# Substitutions in a minibinder against Phage-related protein

Target, Phage-related protein: MDDDEDIIEIPLRPLVWMGDSLKNIRSFPEDVRASLGYSLQLVQAGETPMDAKLFKGVGSSVYEIVKRYDTDTYRAVYAVKIGEKIYVLHVFQKKSKQGIKTPQADVDLIKQRYKDAVAREKQQ

Starting minibinder: MELSREFFVELLRAAQREYKRVIKREKIDYRGASKKERERVRKEARKAIAELLVEILIKKKGFSEKKAEKFAERFLRKYFVFEIED

Predicted complex (target, then binder):
Amino acid sequence: MDDDEDIIEIPLRPLVWMGDSLKNIRSFPEDVRASLGYSLQLVQAGETPMDAKLFKGVGSSVYEIVKRYDTDTYRAVYAVKIGEKIYVLHVFQKKSKQGIKTPQADVDLIKQRYKDAVAREKQQ
Amino acid sequence: MELSREFFVELLRAAQREYKRVIKREKIDYRGASKKERERVRKEARKAIAELLVEILIKKKGFSEKKAEKFAERFLRKYFVFEIED
């Protein structure tokens, strides 16, 4: 049986992990990593996951995937219209005691990385 | 033969739904679960997804059972979310 004939070449838009986003997702519980990974693969295929919602106040077509696990949420914020790539701007855990709103420090980081992603795409 | 993007998305969505179904059924609590129990549930999820993908491939693409099993295994090795665990 020829293994090379069964290899799938499905066009997926590449992920670009800004800053420590990849490090952060690797630190998450296994089920959370798996669930976020599936959602991000759908984004790479041109779909909006059911658990993604618009993340306002940063830029055009920025979305947030939210996964609940135990008493915390785990979030991945990404941008889809900067170019052909998917920019994962920030990945973070939000503990239940921190209230509902995304902390301002995380918002500010997402804003800066959005600007960085736009600048990076223009240099290509 | 390359799969269409639409069919690829169908396989991804099926895998995601099945993963969530197995995890919910097992009611695993990572704060109290042993490493062995987490590994068991993950293996069960991967096995269940493989079986579902094989059924889809046979029914919708006419694969033989052996070809469908090989394809599903390669799909999961490449696109199962465990690839970001490094």

All structures and binding outcomes described here were computed, and none was measured.

1. The substitution E85P was expected to leave binding about as it was in the starting design, our initial baseline. In the binder's C-terminal loop, E85 had rested against target R33, whereas the proline made a backbone hydrogen bond to target R26. Binder D86 gained a salt bridge to that same R26, while binder V81 lost its packing against target A34 and Y38. The gains and losses probably offset each other, and the baseline stayed.

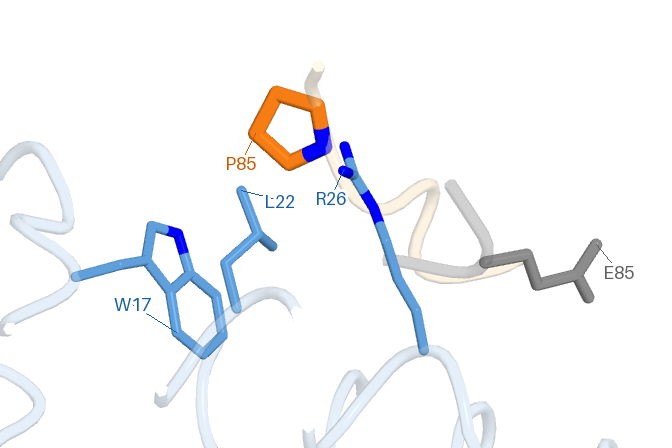
E85P near target W17, L22 and R26, with the old binder laid onto the new pose, the old side chain gray, the new one orange and target residues blue. Throughout, dashed lines are the polar contacts of just the one model drawn; the discussion ignores those that don't recur across predictions.

2. For the F71M candidate, we expected binding on par with the baseline's. F71, in the binder's third helix, had leaned on target I8. The more flexible methionine found no lasting partner, but binder L3 now reached target I8, which may have compensated by keeping that hydrophobic side chain covered. F71 was retained.

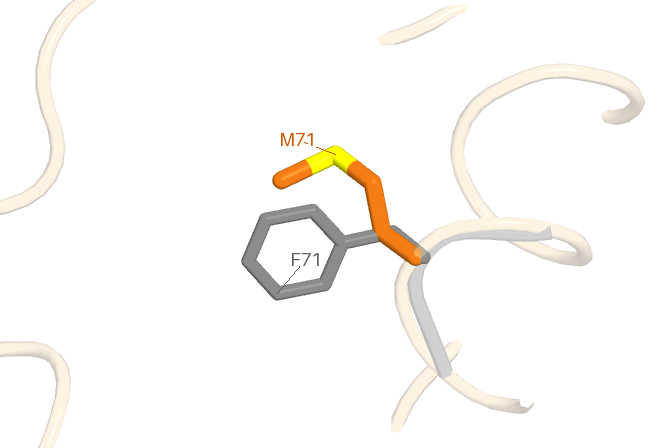
F71M, with the old binder laid onto the new pose and no target residue near enough to draw.

3. The R5L candidate was predicted to be a worse binder than the baseline. R5, in the binder's first helix, had hydrogen-bonded to the backbone of target A45, something a leucine side chain cannot do. Losing that bond is a plausible cause, although the candidate could not be placed reliably on the target. It was dropped.

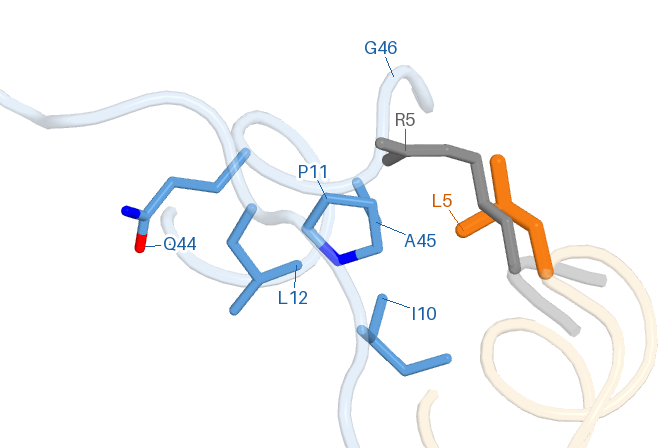
R5L among target I10, P11, L12, Q44, A45 and G46.

4. Once R74Q was introduced, the modelled binding became weaker. From the third helix, binder R74 had lain against target D3 and hydrogen-bonded to its backbone. Glutamine is shorter and neutral, so it may have suited the target's very acidic N-terminus less well. The new complex was too uncertain to confirm this, and R74 stayed.

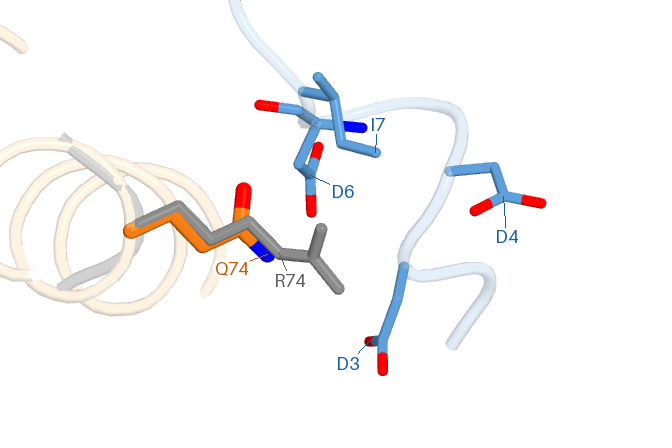
R74Q laid onto the earlier design's pose, beside target D3, D4, D6 and I7.

5. R5W and I49P together were expected to weaken binding. Tryptophan replaced the arginine that had bonded to the backbone of target A45. Binder I49 had only grazed target Y38, but it sat in the second helix, where proline could disrupt the backbone hydrogen bonding. No dependable pose emerged, and either substitution might have been responsible. Neither was kept.

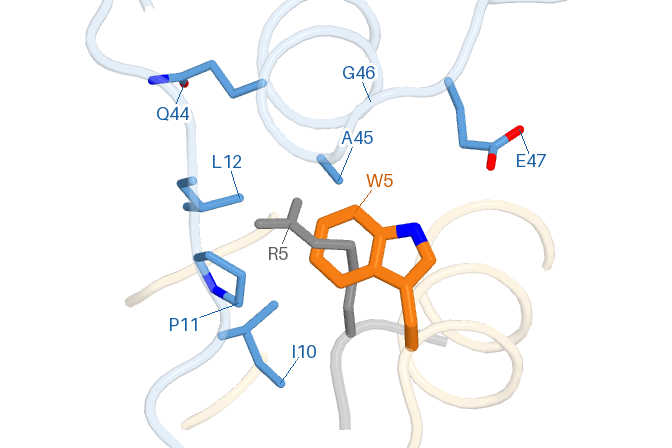
R5W near target I10 to L12 and Q44 to E47.

6. With R5Y and Y30K, we expected weaker binding than the baseline's. The arginine facing target A45 was again removed, along with binder Y30, a loop residue whose ring had lain against target D31 and Y69. The placement was uncertain and the effects could not be separated, so the pair was discarded. Still, every candidate lacking R5 had fared worse, suggesting that hydrophobic or aromatic bulk was a poor replacement for its long, charged side chain.

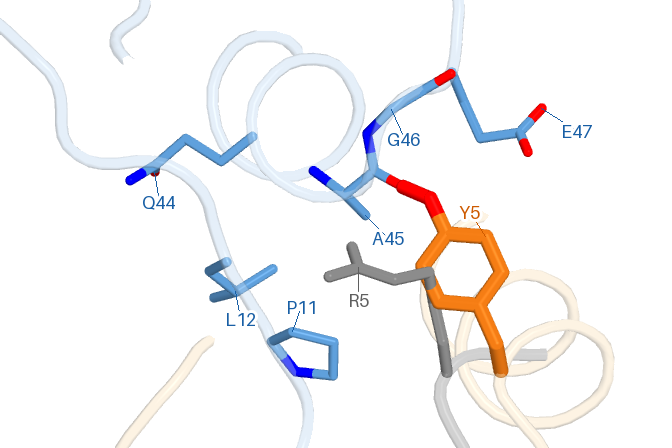
R5Y near target P11, L12 and Q44 to E47.

7. The F82I candidate was predicted to bind about as well as the baseline. F82, in the binder's C-terminal loop, had packed against target A34, and another hydrophobic side chain might have served equally well there. That reading is tentative, since the isoleucine candidate had no trustworthy pose. The baseline was unchanged.

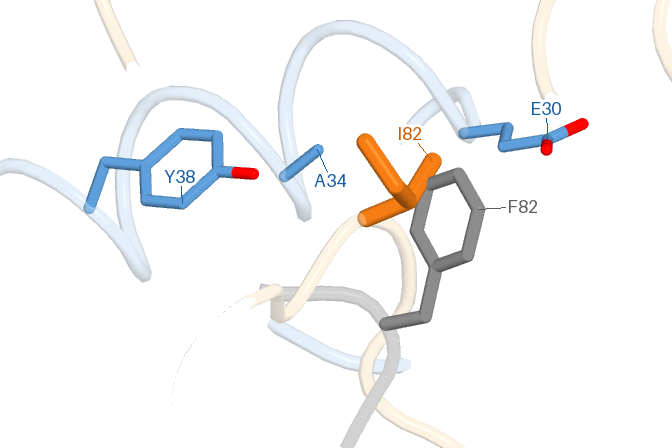
F82I with target E30, A34 and Y38.

8. With A15S in place, predicted binding became neither appreciably tighter nor weaker. Alanine at this first-helix position had touched target Y38, and serine did the same. The added hydroxyl apparently fitted beside the ring without finding a hydrogen-bond partner on the target. A15 was retained.

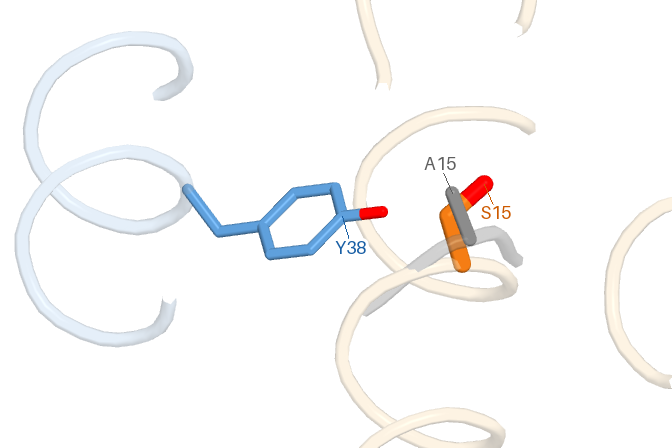
A15S beside target Y38.

9. Q16K was expected to improve binding. This first-helix position packed against target Y38 both before and after, but the binder shifted on the target. Binder V9 gained packing against target L42, and binder L12 against target Y38, while binder R5 traded its hydrogen bond to target A45 for packing there. Binder R13 lost its packing against target L42, as did binder Y19 against target A34. Lysine's long aliphatic stem suits an aromatic face, though the benefit may have come from reseating the helix as a whole. This candidate became the baseline.

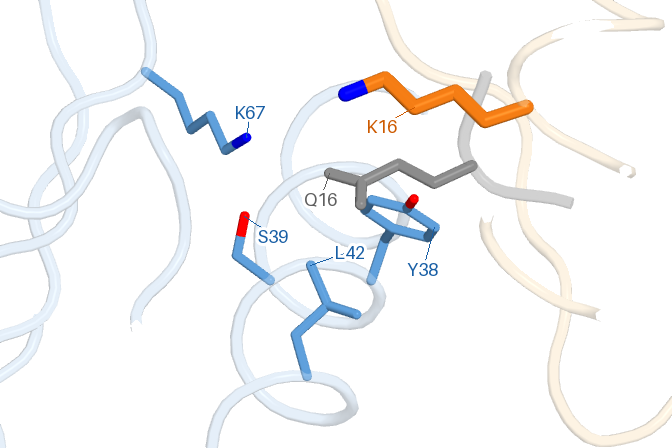
Q16K with target Y38, S39, L42 and K67.

10. For the F71V candidate, we expected stronger binding than the new baseline's. Valine kept the third-helix contact with target I8 that phenylalanine had made and methionine had lost. Binder M1 also gained a main-chain hydrogen bond with the backbone of target I7, and binder Y30 packed against target D31. A compact, branched side chain may have held target I8 while leaving room for the binder's N-terminus to approach. F71V was carried forward with Q16K.

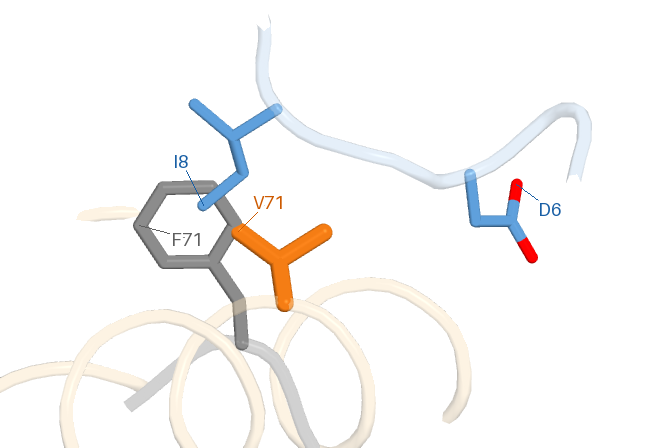
F71V beside target D6 and I8.

11. The candidate combining I23N and K70R was predicted to be a far better binder than the baseline. Binder position 23, in the first helix, had no persistent target contact as either residue. In the third helix, K70 had only brushed target D6, whereas arginine packed against it and formed a salt bridge, a pairing well suited to the flat guanidinium group. Elsewhere, the backbone of binder L12 bonded to target Y38, and binder R38 hydrogen-bonded to target Y69. Binder Y79 exchanged its backbone hydrogen bond to target Q41 for packing, and binder F8 left target A45. The contacts make K70R the easier substitution to rationalize, but neither was tested alone. Both entered the baseline.

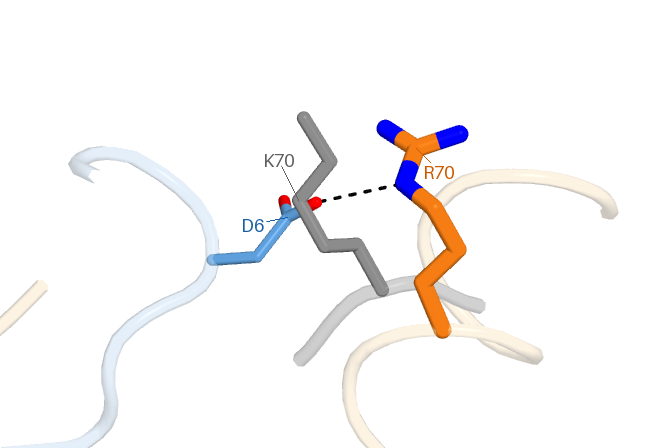
K70R beside target D6.

12. Once Y30L was introduced, predicted binding became far weaker. The binder's loop tyrosine had hydrogen-bonded to target D31 and packed against both D31 and Y69, while leucine scarcely reached D31. Binder R38 also lost its bond to target Y69, and binder F80 came away from target A34 and G37, although binder F8 regained target A45. The site seemed to need the reach of the ring and its polar tip, consistent with the earlier candidate containing Y30K. Y30 stayed.

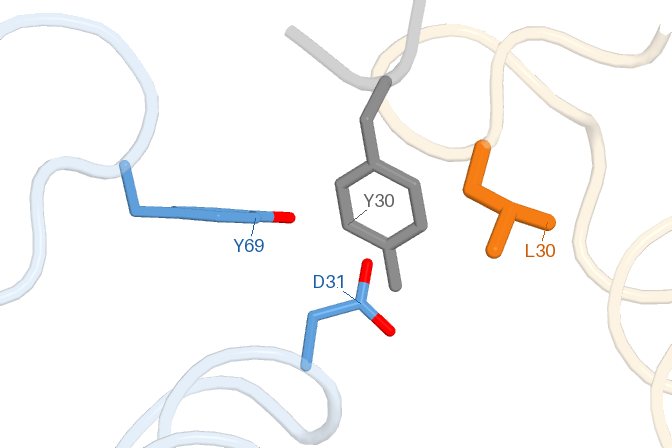
Y30L with target D31 and Y69.

13. M1L together with F82G was expected to weaken binding greatly. At the binder's N-terminus, M1 had packed against target D6 and paired its backbone with those of target I7 and E9, but leucine only skimmed target E5 to I8. Binder F82, by now in a backbone-to-backbone hydrogen bond with target S35, gave way to a glycine that hardly met target R33. The pose shifted, and binder L3 lost its backbone bond with target E9. New first-helix contacts, including binder R13 against target L42, apparently did not compensate. This candidate alone could not apportion the damage, and it was dropped.

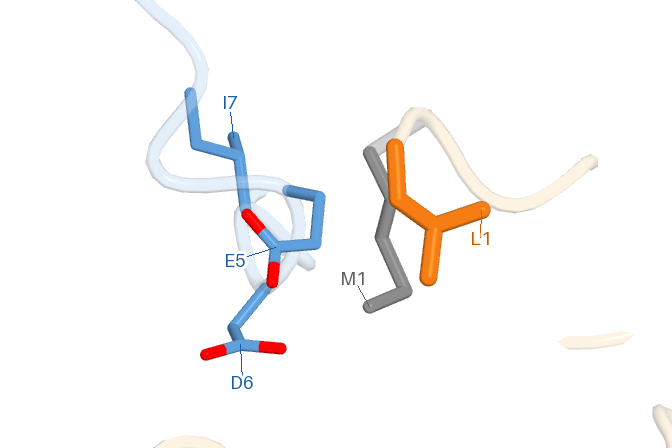
M1L near target E5, D6 and I7, with the old binder laid onto the new pose.

14. For F82G alone, we expected binding far weaker than the baseline's. The backbone bond with target S35 again disappeared, leaving only glancing contacts along the target helix from R33 to Q41. Binder E2, F8 and V9 lost packing against target P11, Q41 and L42, respectively, while new contacts included binder I84 against target W17. Glycine can make the same backbone bond, so its flexibility and missing side chain probably left the loop poorly positioned. F82G was thus harmful by itself and was rejected, leaving the effect of M1L unresolved.

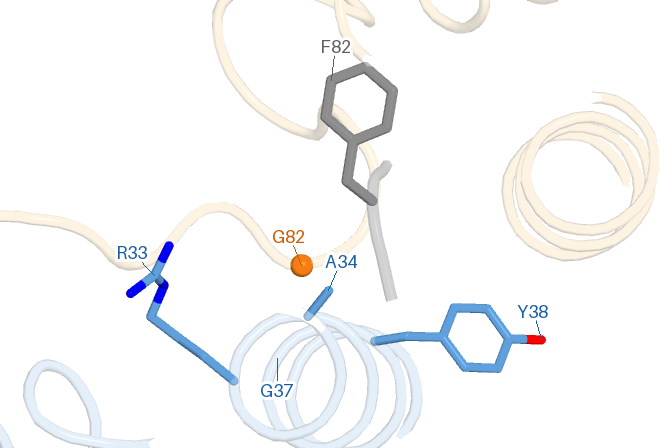
F82G near target R33, A34, G37 and Y38, with the old binder laid onto the new pose.

15. The E2N candidate was predicted to be a far worse binder than the baseline. E2, in the binder's N-terminal loop, had rested against target P11, whereas the shorter asparagine made only marginal contact with target E9. The binder shifted, losing the hydrogen bonds from its L12 backbone to target Y38 and from its R38 to target Y69, despite some new packing such as binder F8 against target A45. Glutamate's longer stem against the proline ring may have helped keep the whole interface in register. E2 was retained.

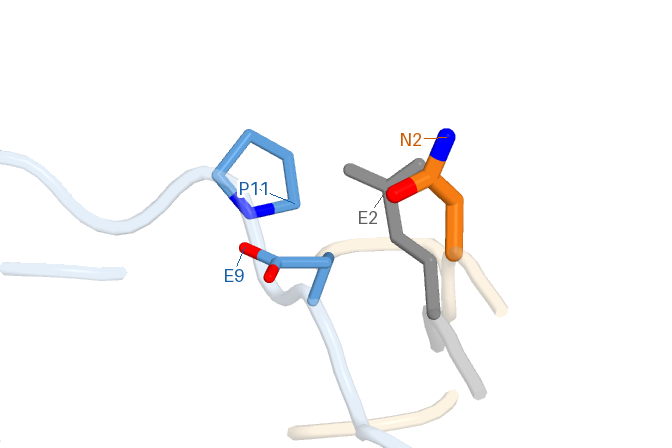
E2N with target E9 and P11.

16. Once K61V and F82G were introduced, the modelled binding became far weaker. Binder position 61, in the second helix, had no stable target contact before or after. Glycine again lost the backbone bond with target S35 and merely grazed target R33 and A34. In the shifted pose, binder M1 lost its backbone pairing with target I7 and E9. New salt bridges from binder R70 to target D3 and binder R74 to target E9 did not rescue the candidate. F82G could account for the decline, with the part played by K61V unknown, and neither was kept.

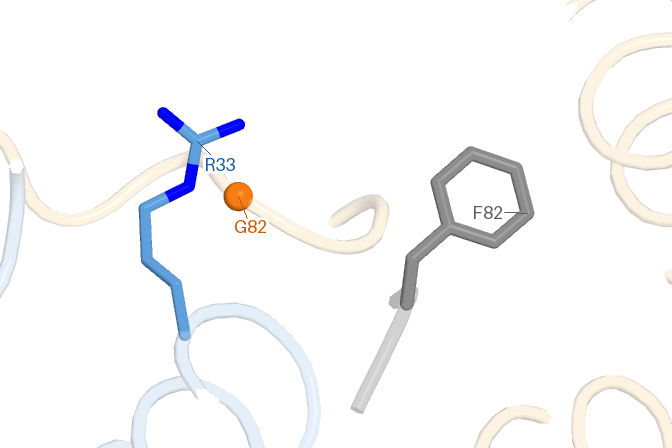
F82G near target R33, with the old binder laid onto the new pose.

The best design overall was candidate 11, carrying Q16K, I23N, K70R and F71V. It was predicted to bind far better than the starting design, and its interface was modelled with confidence.

Final minibinder: MELSREFFVELLRAAKREYKRVNKREKIDYRGASKKERERVRKEARKAIAELLVEILIKKKGFSEKKAERVAERFLRKYFVFEIED

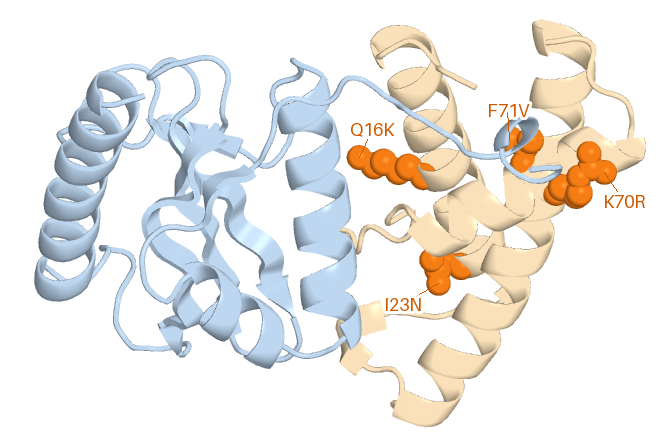
The whole final complex, with the target pale blue, the binder pale orange and the side chains that differ from the start as orange spheres.

Along the target's acidic N-terminal stretch, the predictions favored backbone pairing supported by close packing and positive charge. Binder M1 and L3 paired with the target backbone around I7 and E9, and binder E2 covered target P11. Binder R5 bonded to the backbone of target P11 and formed a salt bridge with target E84. A compact hydrophobic valine at binder position 71 suited target I8, with arginines at 70 and 74 beside target D6.

On the target helix bearing Y38 and L42, the favored design used hydrophobic packing from binder V9, L12 and F80, with lysine at position 16. It also kept tyrosine at binder position 30 against target D31 and Y69, and a bulky residue at 82 whose backbone met target S35. The predictions argued against glycine at binder position 82, leucine at 30, asparagine at 2 and, at least in the starting design, neutral replacements for R5 or R74.